A binder for a helical surface that mixes hydrophobic and charged side chains must cover the greasy patches without stranding the charges beside them. The target here was a VHS domain-containing protein from Spirurina, possibly a single domain of it, and the starting design was an 82-residue minibinder that met it mainly with two helices.

Target: MAKRFERQLDKATDSTLIDPNWDAIMECVDLIRGGEVPVKAAAVAIKKRYHNENPHVAHHALLVLEACMKNCGVKFHAEIATKDFMEDLKNLSLESTPDKVSSDLT

Starting binder: PSLFDILLRIFIPLAEAWLEALENGDAEDDEDFYDQADYFVDILVEVMRASSGHRGSHIRRELDELVEEMLRYIERNRRRRR

Structure prediction before any mutation:
Amino acid sequence: MAKRFERQLDKATDSTLIDPNWDAIMECVDLIRGGEVPVKAAAVAIKKRYHNENPHVAHHALLVLEACMKNCGVKFHAEIATKDFMEDLKNLSLESTPDKVSSDLT
Amino acid sequence: PSLFDILLRIFIPLAEAWLEALENGDAEDDEDFYDQADYFVDILVEVMRASSGHRGSHIRRELDELVEEMLRYIERNRRRRR
């Protein structure tokens, strides 16, 4: 398995980040594009992080996913477009809806 | 920025990938492909309904346009099968 991918993903999803670590994010993209990590393994690893209880980790993991969607091509799209993955994204979206947080403004 | 906002942004390139696959017609006789495309459209509609009280964002409008185009390809396939 690409230990390097996991290290860069950990850097990209670090809970202490104030701004996105674009160097780490794009290294994840490059490793996927270069075939250094299987697409399915990369998608699974990213999914674990956006399900993290810490919203900062989840936030950064979704930024990695977005970058991969934009840069990694058809093979990555095909993995995300599976029924199981699409259902997971749907459920996460519905759980994240602002109306469910009941955070009213003045 | 909320997790919901980022998720909406992710749905854009995913919908674009589906449109490209629909345009290519490589799976024109594949019922499972079109069933999955319909299922994805159902997901997008559900997510967009959840965003209706959110900001009136260009992201939601862009997704709505992508959904309309996906449905045109799906309906075109149904016409070919008649």

All structures and outcomes were computed, so each verdict reflects a model's assessment of the interface and not a measurement. Each mutant was compared with the template, the best design up to that point, which was initially the starting binder. Replacements always refer to binder residues.

The first mutant, L7W, enlarged a helix 1 leucine that lay against the target's L62, L92 and S93. It was predicted to diminish binding. The tryptophan kept those partners and also reached the target's Y50 and L89, but binder V47 lost target S93. The bulky ring may have gained its contacts at the expense of the fit nearby.

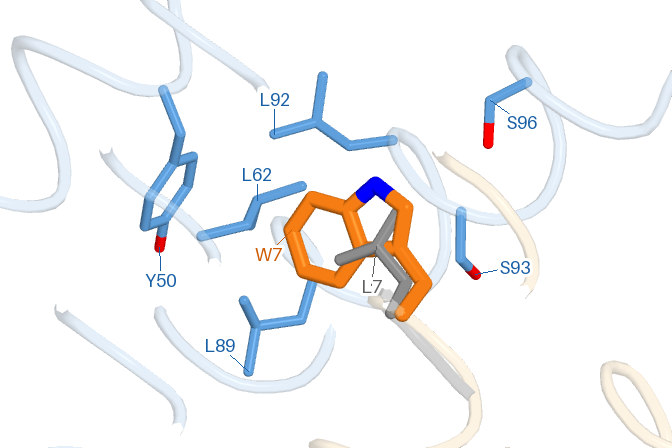
L7W, with the old side chain in gray, the new one in orange and target residues, including Y50, L62, L89, L92 and S93, in blue. These views use one predicted model apiece and draw its polar contacts as dashes; the discussion ignores those that don't recur across predictions.

I6Q+I43V altered both helices. I6 had touched the target's H59, L62 and L63, and I43, in helix 2, the target's M86 and K90. Predicted binding was essentially unchanged. Valine kept both partners, while glutamine gave up L63 and hydrogen-bonded to H59. The new polar contacts may have offset the losses, which included the salt bridge from binder R9 to target E66.

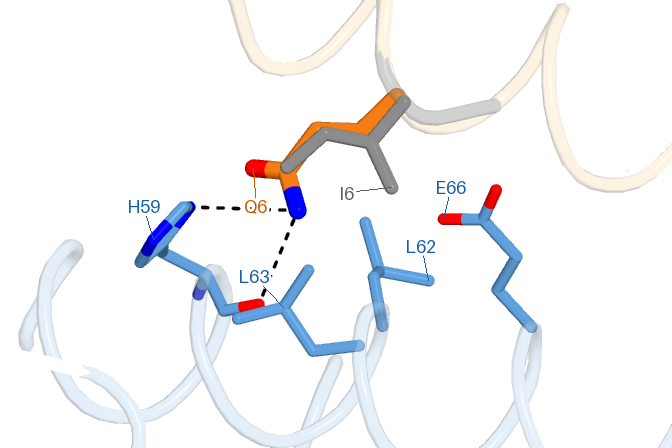
I6Q beside target H59, L62, L63 and E66.

L14E put an acid in place of a helix 1 leucine nestled among the target's M69, I80 and A81. This mutant was a poorer predicted binder. The glutamate kept M69 and hydrogen-bonded to target H77, but lost I80 and A81. A hydrogen bond was probably too little return for placing a charge in a hydrophobic patch.

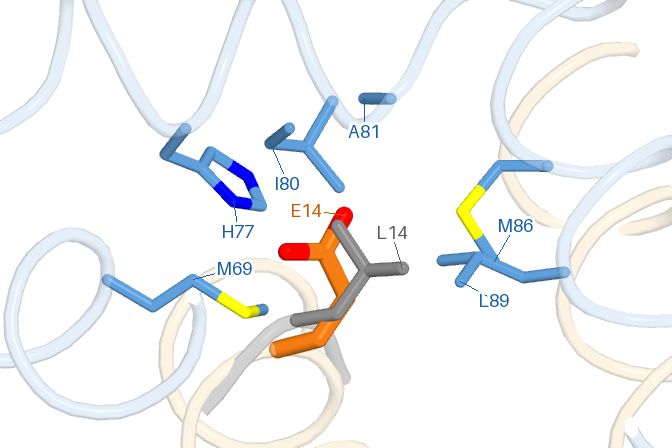
L14E near target M69, H77, I80 and A81.

R9H+W18L replaced the helix 1 arginine paired with target E66 and a tryptophan resting on the target's A81 and M86. The pair was expected to reduce affinity. Histidine touched E66 without forming a salt bridge, and leucine only grazed A81. Either loss could have been responsible.

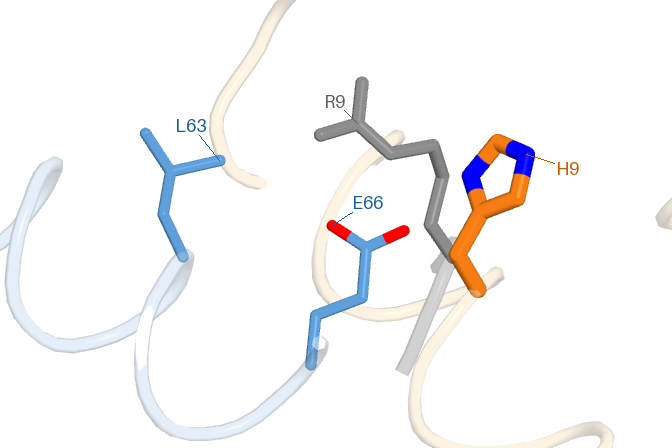
R9H with target L63 and E66.

R9I changed the same arginine alone, and was predicted to diminish binding. Isoleucine still lay against target E66 but had no charge to offer it, suggesting that the ion pair mattered beyond simple contact.

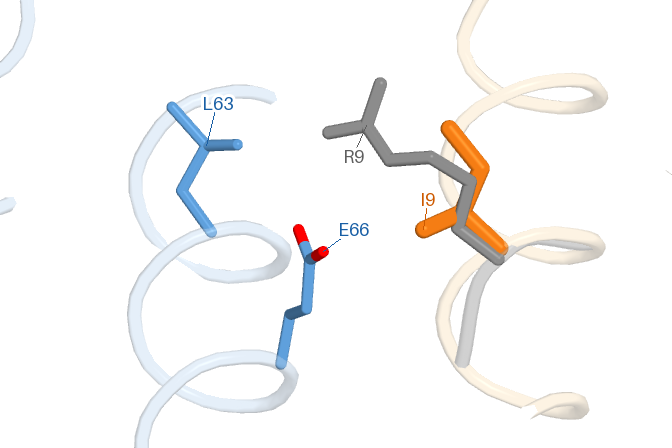
R9I with target L63 and E66.

R9E+F11L reversed that charge and shortened a helix 1 phenylalanine that touched target L89. The result was a much poorer predicted binder. The glutamate sat close to the like charge of target E66, the leucine made no lasting contact, and other helix 1 residues lost contacts too. Repulsion and lost packing probably both contributed, although their shares could not be separated.

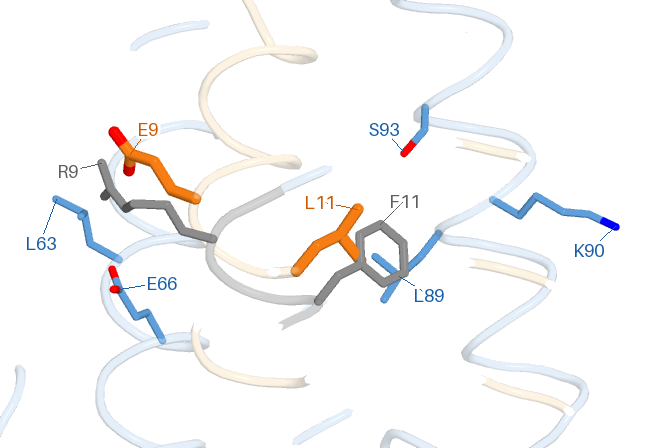
R9E+F11L, with target E66, L89 and neighboring residues.

L7G+P13G removed the leucine lying on the target's L62, L92 and S93 and a helix 1 proline lying on target M69. Affinity was expected to fall. Both glycines made only glancing contact, and binder F4 lost the target's S96 and T97. Glycine leaves gaps and tends to loosen helices, and either replacement might have done so.

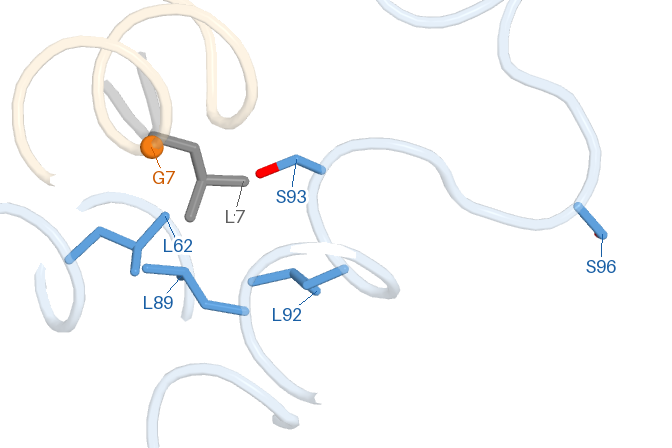
L7G near target L62, L89, L92 and S93.

I6T placed a small polar residue where isoleucine had met the target's H59, L62 and L63. The mutant was about equal to the template as a predicted binder. Like glutamine, threonine kept H59 and L62 and hydrogen-bonded to the histidine, which apparently made up for losing L63.

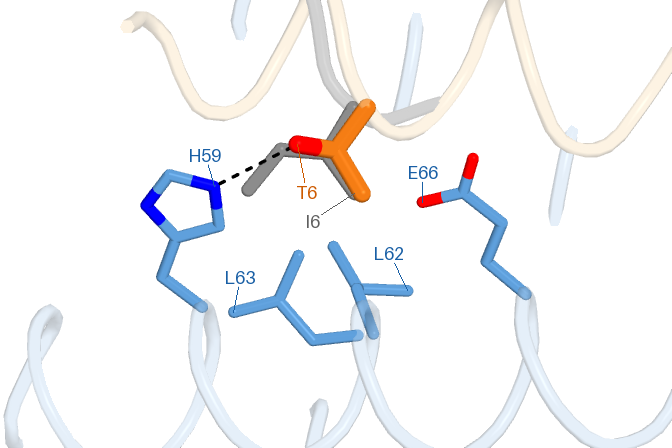
I6T beside target H59, L62, L63 and E66.

E46Y exchanged a helix 2 glutamate in contact with target L94 for an aromatic residue. It was expected to reduce affinity. The tyrosine touched L94 as well, so the contacts did not explain the decline.

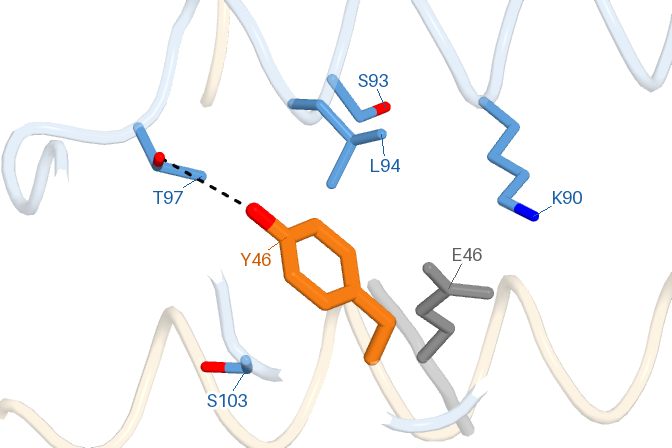
E46Y near target K90, S93 and L94.

I6F returned to the isoleucine against the target's H59, L62 and L63, this time with a larger hydrophobic group. The replacement was predicted to diminish binding. Phenylalanine kept both leucines but lost H59, and binder L14 lost target A81. Since glutamine and threonine had been tolerated, the position seemed to need a fit with H59 more than extra hydrophobic bulk.

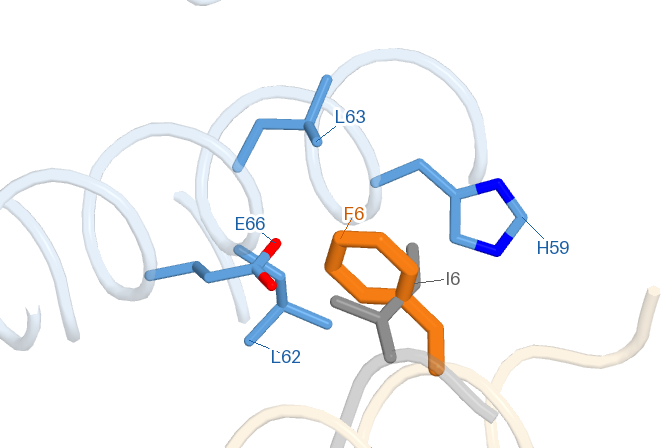
I6F beside target H59, L62, L63 and E66.

R9K kept the positive charge of the arginine that bridged to target E66. It gave a poorer predicted binder. Lysine scarcely reached E66, so the length of arginine and its broad guanidinium group probably mattered along with its charge. Binder E46 gained a salt bridge to target K90, as it had in L7W, R9E+F11L and I6F, without rescuing any of them.

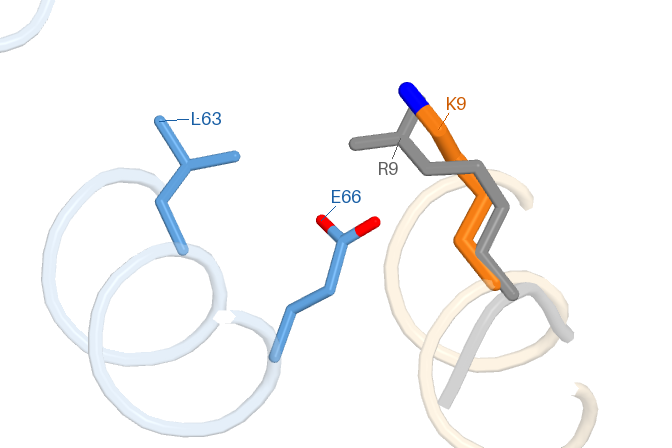
R9K with target L63 and E66.

H54F replaced a loop histidine that leaned on target P98. Expected affinity stayed about the same. The phenylalanine found no steady partner, which suggested that this loop contact contributed little.

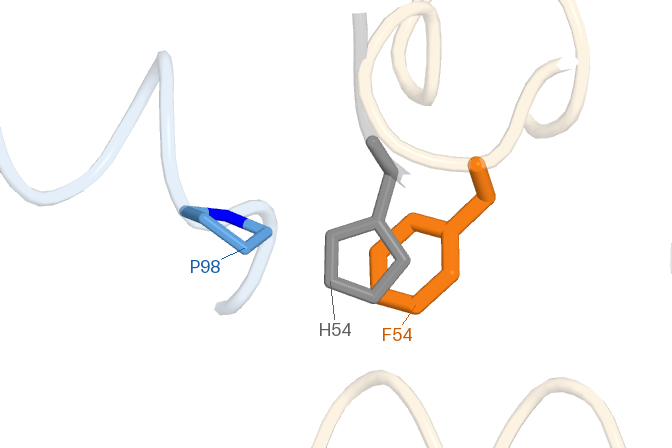
H54F and target P98.

A17G+Q36M trimmed a helix 1 alanine that touched target H77 and replaced a helix 2 glutamine that only brushed target A81. Together they were predicted to boost binding, and this mutant became the template. Glycine had little contact with H77, while methionine settled against target K83, plausibly along the hydrocarbon part of the lysine. Glycine might also have let helix 1 sit closer, and neither replacement was tried alone.

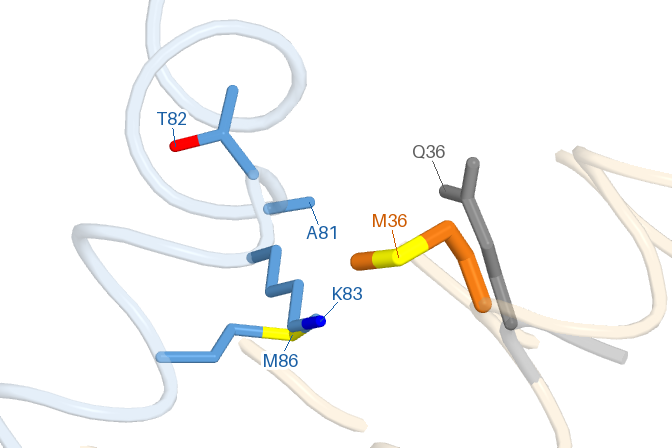
Q36M near target A81, T82, K83 and M86.

P1S changed the binder's N-terminal proline, which in the new template touched target H59 and hydrogen-bonded to it through the backbone. It was expected to enhance affinity and was carried forward with A17G+Q36M. The serine hydrogen-bonded instead to the backbone of target S96, and binder P13 gained contact with target K70. A more flexible, polar terminus may have allowed the helix to seat better.

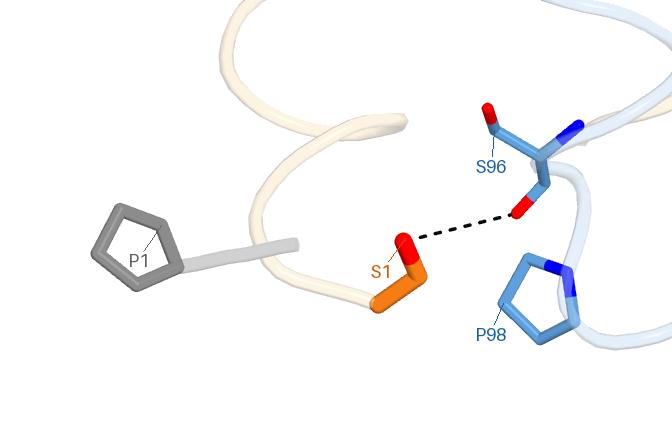
P1S with target S96 and P98, the old binder laid onto the new pose.

I43A shortened the isoleucine spanning the target's M86 and K90. The mutant was a poorer predicted binder than the template. Alanine kept K90 but lost M86, which valine had still reached, so a branched side chain appeared necessary to cover the methionine from this position.

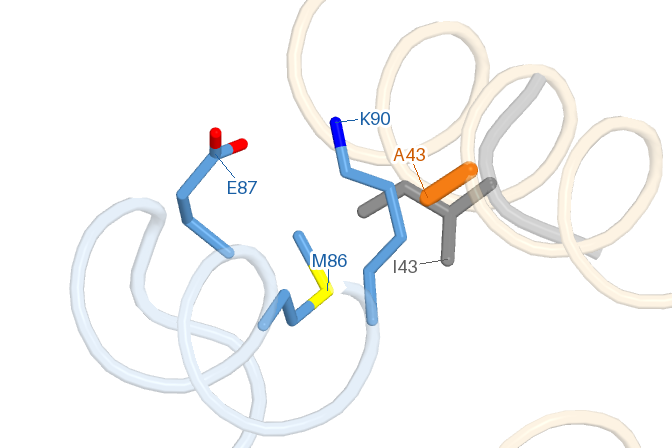
I43A near target M86, E87 and K90.

Y39N replaced a helix 2 tyrosine that lay along target K83 and hydrogen-bonded to target E87. It was expected to reduce affinity sharply. Asparagine hardly reached either residue, and binder L14 lost the target's H77 and A81. The tyrosine, with its ring for packing and hydroxyl for bonding, probably anchored this whole end of the interface.

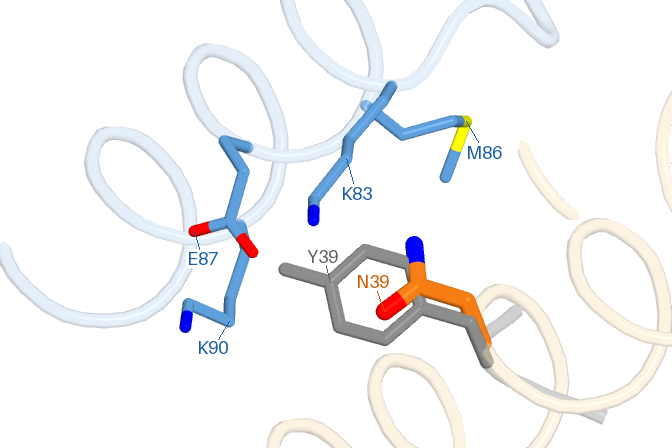
Y39N near target K83, M86, E87 and K90.

S2V+I43A combined a change to a helix 1 serine that just grazed target H59 with the same shortening of the isoleucine on target M86 and K90. Predicted binding diminished greatly. Alanine again lost M86, and binder L14 lost target A81, while valine remained marginal to H59. The drop exceeded that of I43A alone, pointing to an added cost from S2V that the valine's own contacts did not explain.

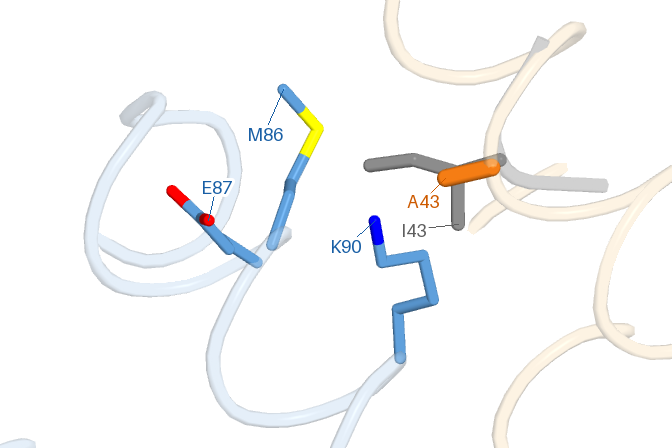
I43A, in the double mutant, near target M86, E87 and K90.

E20R reversed the charge of a helix 1 glutamate that had no stable contact with the target. It left predicted binding about where it was, and the template was retained. The arginine found no partner either, so its charge presumably had little to act on.

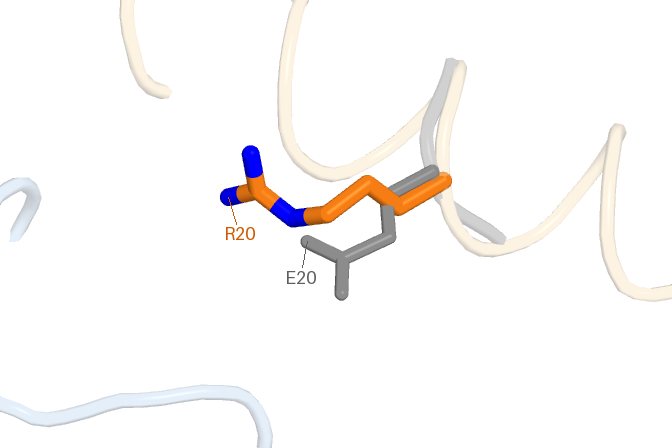
E20R, with no target residue close enough to be drawn.

The best design overall carried P1S+A17G+Q36M. It was a far better predicted binder than the starting design, and its interface was modeled with confidence.

Final binder: SSLFDILLRIFIPLAEGWLEALENGDAEDDEDFYDMADYFVDILVEVMRASSGHRGSHIRRELDELVEEMLRYIERNRRRRR

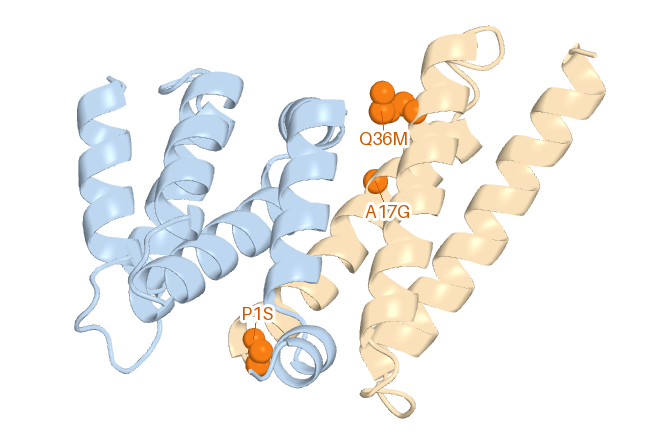
The final complex, with the target in pale blue, the binder in pale orange and side chains that differ from the start as orange spheres.

The predictions favored a binder that covered the target's hydrophobic surface with closely fitting side chains: leucine at position 7 against target L62 and L92, leucine at 14 against target M69, I80 and A81, and isoleucine, or perhaps valine, at 43 against target M86. Binder F11 and W18 lay on the same surface, although neither was changed alone. The target's charged residues called for specific partners, with arginine at 9 for E66 and tyrosine at 39 for K83 and E87. At the margins, the predictions favored serine at 1 and the combination of glycine at 17 with methionine at 36, as well as keeping glutamate at 46 and probably serine at 2.

Position 6 accepted polar residues able to hydrogen-bond to target H59, and positions 20 and 54 were indifferent to the replacements tried. The changes to avoid, by these predictions, were aromatic bulk at 6, 7 or 46, an acid at 14 or opposite target E66, and side chains too short to reach their partners at 9, 39 and 43.